# Side-chain chemistry at a minibinder interface with TfoX

This site on the competence protein TfoX from Alphaproteobacteria posed a mixed chemical problem. A binder had to cover methionine and aromatic side chains while also accommodating polar backbone groups and a tail rich in arginine and proline.

Target sequence: MSVRPETRDYILDQLSAAGDVSARRMFGEMGLYCDGKFVGVICNDELFFKQTEQGRAFLPRLGLRPPYPGAHPYLHVTGDVLEDAGRAAELLKITTAALPMPPPRRPSRRKRAIRSEGEPSA

Starting 72-residue minibinder: QNPEEFFSMYDYLQMVKEMGAEGLSPEELDIIVDLAWQYIAEELDEDEDIDEEGEEVMAEMLEIAKEYLENR

Here is the predicted structure of the unmutated complex.
């Protein structure tokens, strides 16, 4: 695995002031979400936020790096920034506000279960 | 048996790039990646352990990418 549970928990704790922050594991990486928006990833115990003009302006010394080979560059949130929870959370707030609303959602599996094969006979 | 122990986002990106060939822009790739992460957040809430079902998740993510590319 590329993301240790201790690293995930620390990152979520440090970012918690930004809003409703959560993570979802996919393969060896983790997706980071804030207030329902996909905002970044955790890969190899390193934190990356989607880049925005506003986020780059807030912390211009942070570099852009693909979180994994071939990916679009993200803002690499280094350990010294993450250690400052107030600044890290502010960067995440700025990033979340700048990102567009997510695209329309697919129908939920929960809806599939309710409408199963039995309904037409009734 | 024999495959990698689990997939990665790197593997996904390579498959998507092959699918899009010379017609895939960096912006389009970024959109496809966003759709994949949205699928994870919304469709897999009930199951947080993806390693055991990685092939099925990979296949669904590839279908999402394919639909995007066919409808762009």
């Amino acid at each position: 695995m590329s993301v240790r549970p201790e690293t995930r928990d620390y990152i979520l704790d440090q970012l918690s002031a930004a809003g409703d922050v959560s993570a979802r594991r996919m393969f060896g990486e983790m997706g980071l979400y804030c207030d329902g928006k996909f905002v970044g990833v955790i890969c190899n115990d390193e934190l990356f936020f989607k880049q925005t003009e506003q986020g780059r302006a807030f912390l211009p010394r942070l570099g852009l790096r693909p979180p994994y080979p071939g990916a679009h560059p993200y803002l690499h949130v280094t350990g010294d920034v993450l250690e400052d929870a107030g600044r890290a959370a502010e960067l995440l707030k700025i990033t979340t506000a700048a990102l567009p609303m997510p695209p329309p959602r697919r129908p939920s599996r929960r809806k599939r279960a309710i409408r199963s094969e039995g309904e037409p006979s009734a | 048996q024999n495959p990698e122990e689990f997939f990665s986002m790197y593997d996904y990106l390579q498959m998507v790039k092959e699918m899009g060939a010379e017609g895939l822009s960096p912006e389009e790739l970024d959109i496809i990646v966003d759709l994949a992460w949205q699928y994870i957040a919304e469709e897999l809430d009930e199951d947080e352990d993806i390693d055991e079902e990685g092939e099925e998740v990979m296949a669904e993510m590839l279908e999402i990418a394919k639909e995007y590319l066919e409808n762009r």

All structures and binding outcomes here were computed, not measured. Each variant carried edits to the binder and was compared with the baseline, the best design up to that point.

## The end of helix 2 and the following loop

Q14L with D45N made no appreciable difference to predicted complex formation. Binder position 14, in helix 1, had no lasting target contact as glutamine or leucine. In the loop, Asp45 had grazed target Arg24, and Asn45 formed a backbone hydrogen bond with it, but binder Ile40 lost its packing against that arginine. Neither edit was kept.

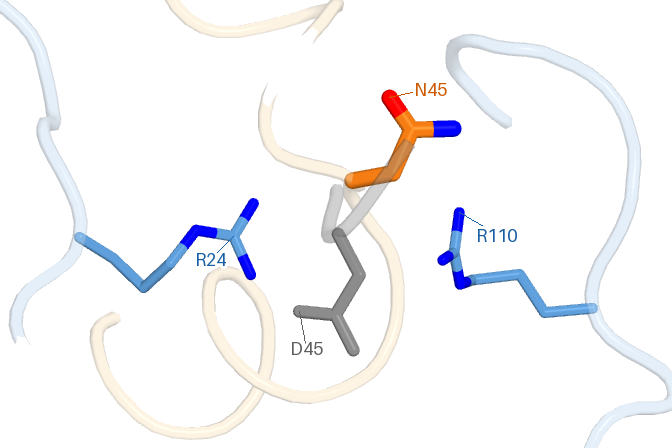
D45N beside target Arg24 and Arg110, with the old side chain gray, the new one orange and target residues blue. Throughout, dashed lines are the polar contacts of just the one model drawn; the description keeps to bonds found in a majority of the models.

Against the baseline, E42D was predicted to be about equivalent and was set aside. Glu42, in helix 2, had packed against target Arg105 and formed a salt bridge with it. The shorter aspartate kept only the packing, suggesting that this ion pair contributed little.

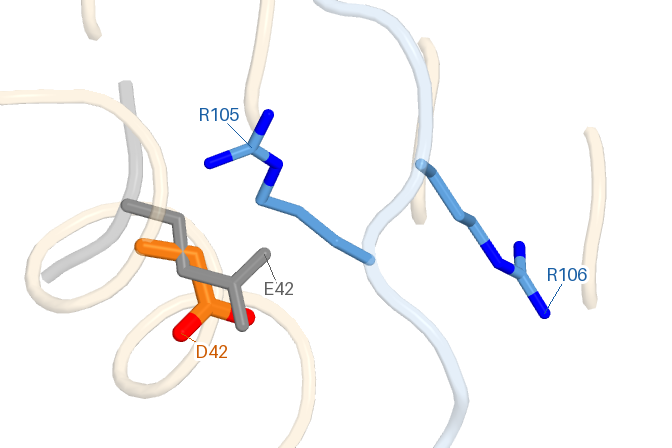
E42D with target Arg105 and Arg106.

E42Q read as a non-event for modelled binding, and Glu42 stayed. The neutral amide still lay against target Arg105, with a backbone hydrogen bond replacing the salt bridge. Hydrogen bonds from binder Met9 to target Glu29 and from binder Lys17 to target Gly70 disappeared.

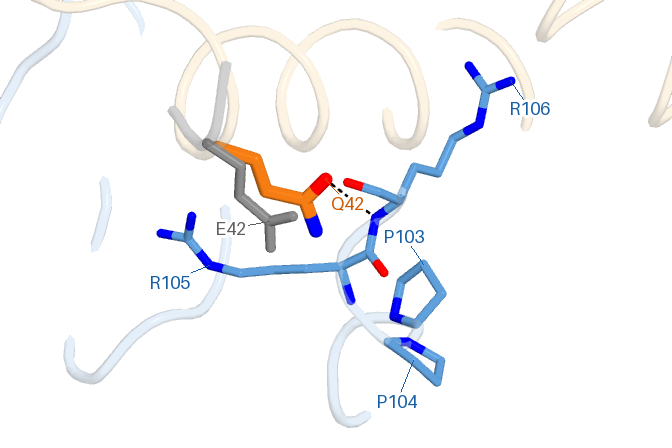
E42Q alongside target Pro103, Pro104, Arg105 and Arg106.

A41E had no clear consequence for computed complex formation and was not retained. Glutamate rested on target Tyr33 as alanine had, so this helix 2 position apparently had room for a longer, flexible chain. Binder Glu42 stopped packing against target Arg105, and binder Met9 lost its hydrogen bond.

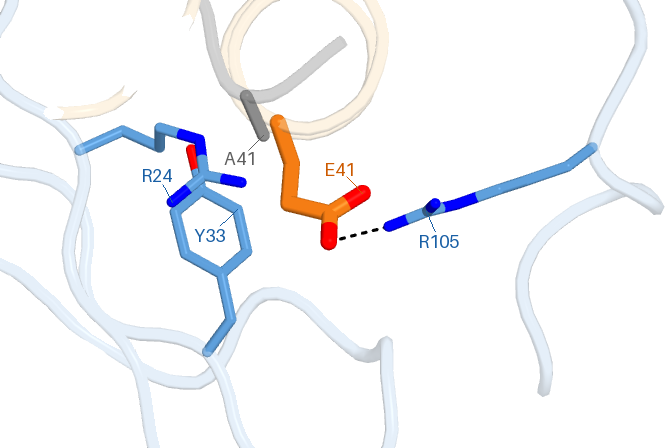
A41E among target Arg24, Tyr33 and Arg105.

D51M roughly matched the baseline in predicted binding and was also dropped. Asp51, in the loop, had only brushed target Arg25 and Phe27, so there was probably little to lose at this stage. Methionine found no stable partner, although binder Met9 gained contact with target Phe27.

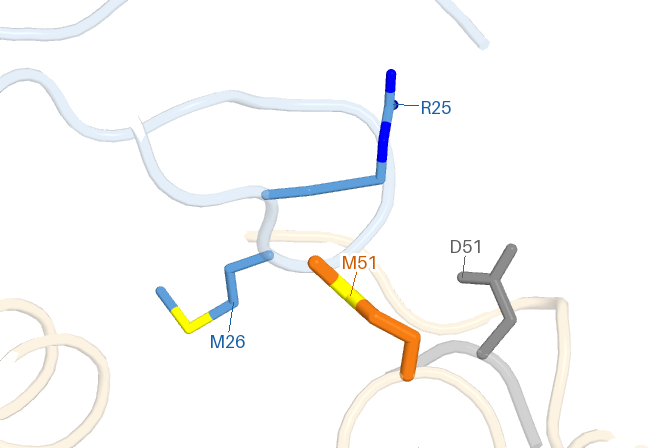
D51M near target Arg25 and Met26, with the old binder superposed on the new pose.

## The helical faces

By prediction, M61I was a gain for binding, and it entered the baseline. Both side chains reached from helix 3 to target Met26 and Phe27, and binder Met9 now joined them at Phe27. The stiffer, branched isoleucine may have fitted this nonpolar patch better. The added Met9 contact seemed an insufficient explanation, since it had also appeared with D51M.

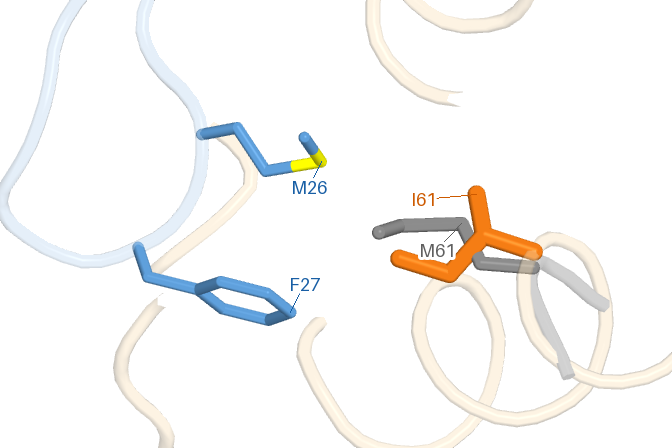
M61I against target Met26 and Phe27.

L13I with L44Y brought a gain in predicted complex formation, and both edits were carried forward. Ile13 in helix 1 covered target Tyr68, Gly70 and Ala71 as leucine had, while Tyr44 in the loop preserved the backbone hydrogen bond to target Arg24. Binder Met9 lost its packing with target Phe27 and its hydrogen bond to target Glu29. These contacts did not explain the gain, and neither edit could be credited alone.

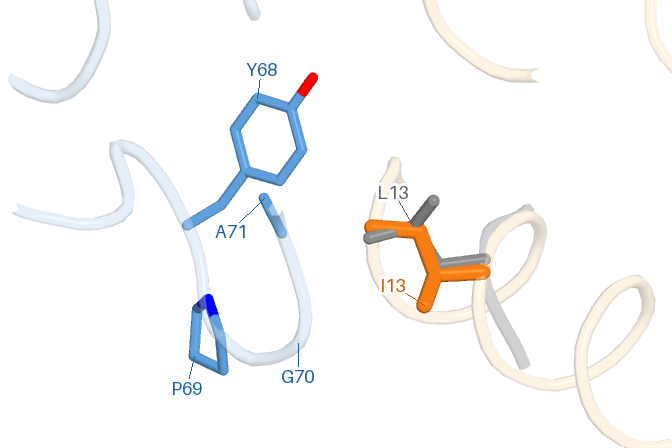
L13I beside target Tyr68, Pro69, Gly70 and Ala71.

Relative to the baseline, L29T with D30F was predicted to bind far more weakly and was discarded. In helix 2, Leu29 had skimmed target Gly70, while Asp30 had formed a salt bridge with target Lys50 and rested against target His72. The variant could not be placed reliably, leaving its contacts unknown. Removing the carboxylate was a plausible cause, but the threonine could also have contributed.

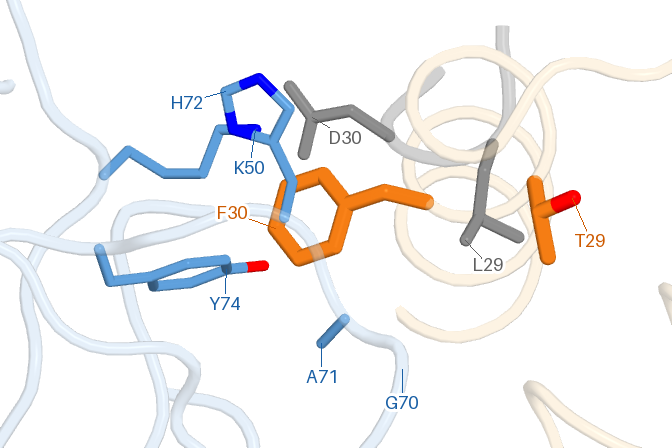
D30F and L29T superposed on the earlier design's pose, with target Lys50, Gly70, Ala71, His72 and Tyr74.

F7V with A41V amounted to a large loss for modelled binding and was rejected. Val7, in the N-terminal loop, still met target Phe27, and Val41 touched target Arg24 as well as Tyr33. Binder Met9 regained its hydrogen bond, while binder Asp34 lost packing against target Lys50. The cost may have come from losing an aromatic ring at position 7, from placing a β-branched residue in helix 2, or from both.

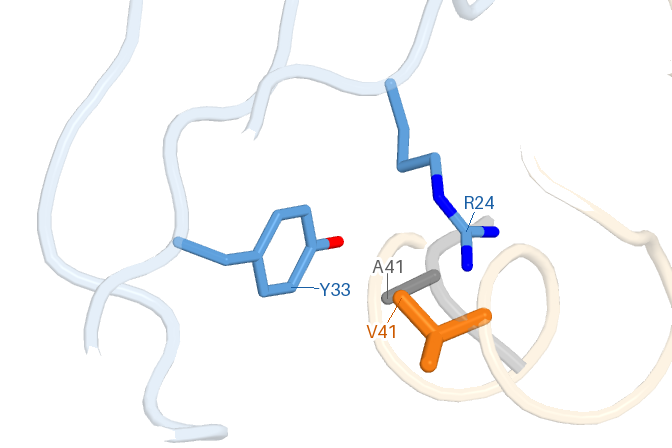
A41V with target Arg24 and Tyr33.

## The loop at the target's strand, and the adjoining helices

The predicted consequence of I50P for complex formation was a gain, and it joined the baseline. Ile50 had lain against target Arg25 and Met26, whereas proline kept only Arg25. However, binder Glu46 and Asp51 gained hydrogen bonds to the backbone of target Ala23 and Phe27, respectively, and binder Met9 returned to Phe27. Proline restricts backbone rotation and may have held the loop in a shape that presented these acidic residues to the target.

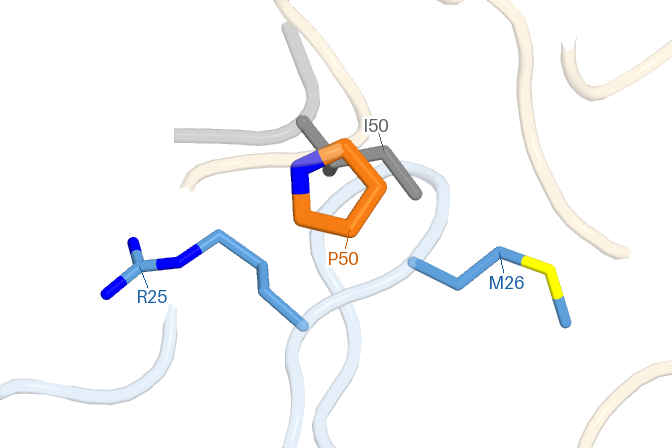
I50P next to target Arg25 and Met26.

D30E was far weaker than the baseline in computed binding, so Asp30 remained. Glutamate kept neither the salt bridge to target Lys50 nor the packing against target His72. The binder shifted, losing packing between its Met9, Ile13 and Asp34 and target Met26, Ala71 and Lys50, respectively. Because the charge was unchanged, side-chain length appeared to matter here.

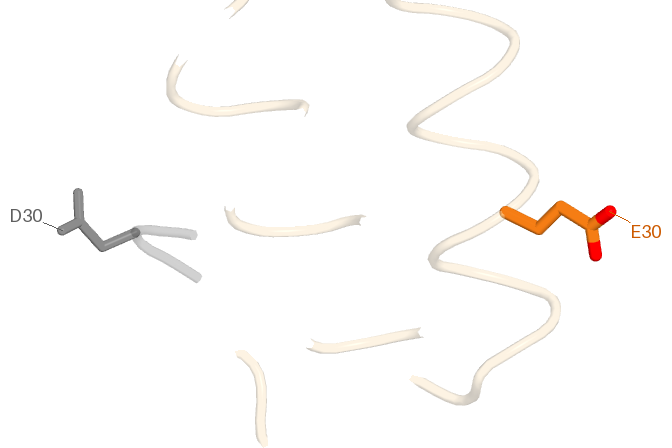
D30E, with the old binder superposed on the new pose.

As modelled, Y10W with Y44H was a loss for binding and was not adopted. Trp10 in helix 1 still lay on target Pro69, and His44 kept the backbone hydrogen bond to target Arg24. Binder Gln38 gained a hydrogen bond to the backbone of target Gly36, but binder Glu46 lost its bond to target Ala23, and helix 1 lost packing against target Glu29 and Ala71. The damage seemed indirect and could not be assigned to either edit.

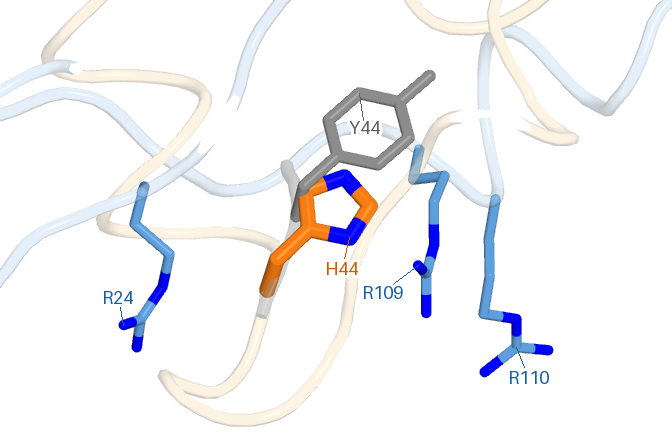
Y44H with target Arg24, Arg109 and Arg110.

## The basic tail and the target's surface loops

E56R caused a large loss in predicted complex formation, and Glu56 was kept. The helix 3 glutamate had lain against target Arg110, whereas arginine made no persistent contact. Binder Tyr44 picked up target Met26, but binder Met9 left it, and binder Glu43 and Glu46 lost contacts with target Ser108 and Ser22, respectively. Repulsion from the basic tail was a likely reason.

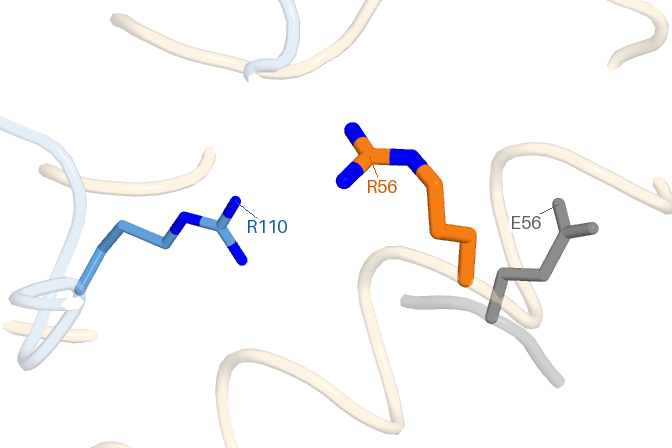
E56R and target Arg110.

Compared with the baseline, L29E was predicted to be much weaker and was dropped. Like leucine, glutamate only grazed target Gly70, and it also brushed target His72. Binder Asp30 lost its salt bridge to target Lys50, and binder Ile13 left target Gly70 and Ala71. New packing by binder Tyr10 on target Gly70 and binder Val33 on target Phe38 evidently did not compensate. Leu29 may have helped position its neighbours, which would also fit the earlier variant containing L29T.

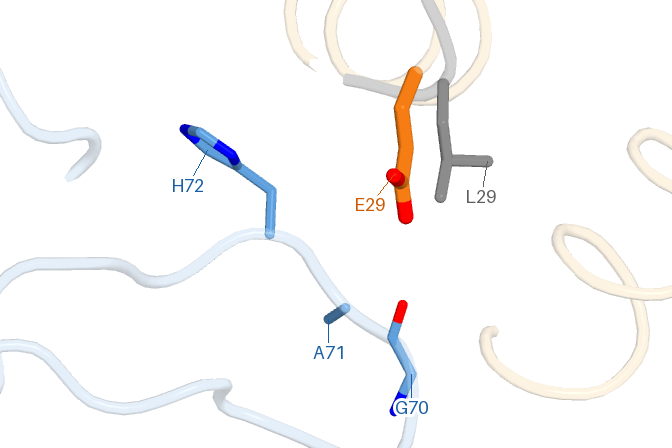
L29E near target Gly70, Ala71 and His72.

D51I with G54F counted as a loss for computed binding, and neither was retained. Asp51 had by now been packing against target Met26 and Phe27 and hydrogen bonding to the backbone of target Phe27 and Gly28. Isoleucine kept none of this. In helix 3, Phe54 settled on target Phe27, which glycine had scarcely reached, but binder Val57 lost its hold on target Met26 and Phe27. Lost hydrogen bonds or crowding by the new ring could each have contributed.

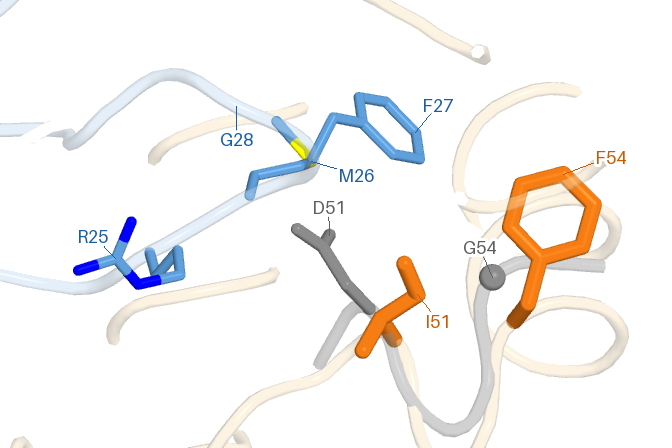
D51I and G54F with target Arg25, Met26, Phe27 and Gly28.

For E43L, the modelled effect on complex formation was a loss, leaving the baseline unchanged. Glu43, at the end of helix 2, had hydrogen bonded to target Ser108 and packed against target Arg110. Leucine merely skimmed both, and binder Trp37 lost its hydrogen bond to target Tyr68. A hydrocarbon side chain appeared ill suited to this polar stretch.

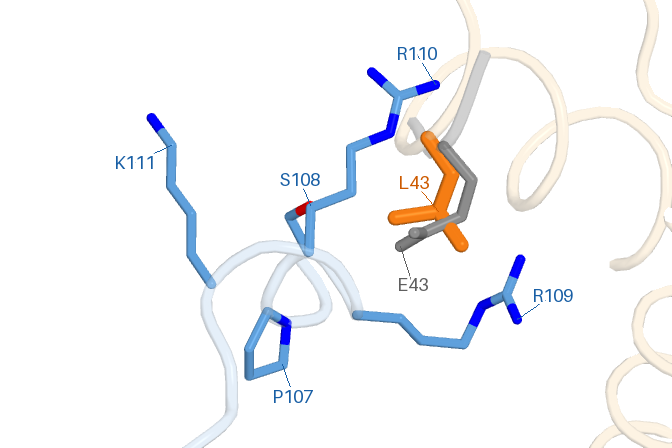
E43L beside the target segment from Pro107 to Lys111.

Y44Q with D51L was weaker than the baseline in prediction and was set aside. Gln44 lost the backbone hydrogen bond to target Arg24 and only just reached that residue, while Leu51 kept none of the aspartate's contacts. Binder Glu46 also lost contacts with target Ser22, Ala23 and Arg24. The loop seemed to have loosened, although the edits' separate roles were unresolved.

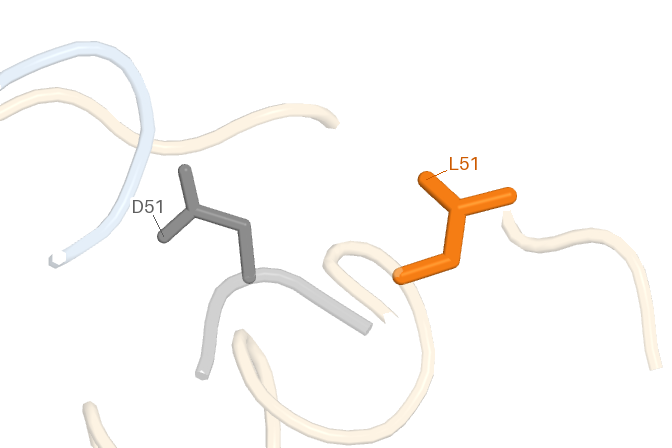
D51L, with the old binder overlaid on the new pose.

M9V with E53L represented a large loss for predicted binding and was rejected. Met9 in helix 1 had spanned target Met26, Phe27, Glu29 and Tyr68, but the shorter valine reached only Phe27 and Tyr68. In the loop, Leu53 gave up glutamate's salt bridge to target Arg110 without finding another partner. Binder Ile13, Glu43 and Glu46 also lost contacts. Reduced packing, lost charge pairing or both could have been responsible.

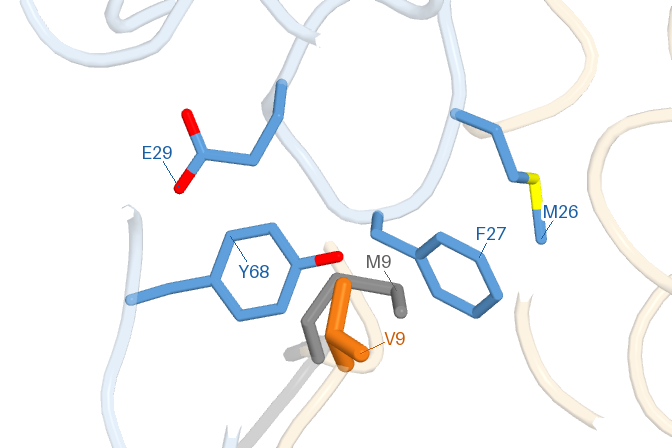
M9V among target Met26, Phe27, Glu29 and Tyr68.

## The interface as a whole

The best design combined M61I, L13I, L44Y and I50P. It was predicted to bind far better than the starting design, and its interface was modelled with confidence.

Final sequence: QNPEEFFSMYDYIQMVKEMGAEGLSPEELDIIVDLAWQYIAEEYDEDEDPDEEGEEVMAEILEIAKEYLENR

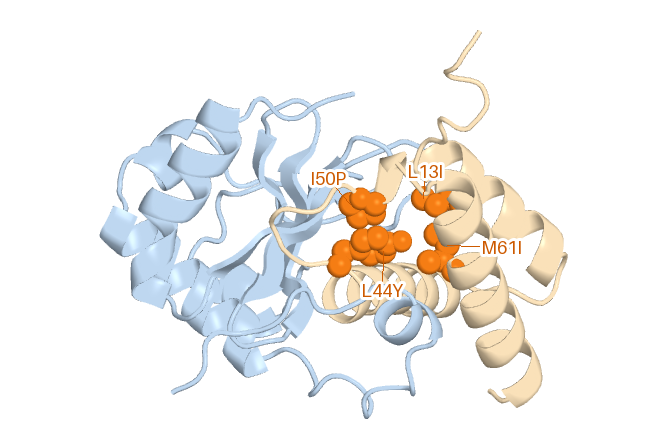
The final complex, with the target pale blue, the binder pale orange and side chains that differ from the start as orange spheres.

The predictions favored a nonpolar centre in which binder Phe7, Met9, Val57, Met58 and Ile61 covered the patch around target Phe27, while binder Ile13 met the loop at target Tyr68. Binder Trp37, never edited, lay among target Met26, Phe38 and Val41. In the connecting loop, the predictions favored Pro50, with Glu46 and Asp51 bonding to target backbone. Binder Tyr44 was supported only jointly with Ile13.

Around this centre, the models preferred acidic binder residues: aspartate specifically at position 30 for target Lys50, with leucine beside it at 29, and glutamates at 43, 56 and possibly 53 for the basic tail. Binder position 42 was more tolerant. The changes to avoid, on these predictions, were lengthening Asp30, placing an acid at position 29, facing the tail with positive charge, and replacing engaged carboxylates with hydrophobic side chains.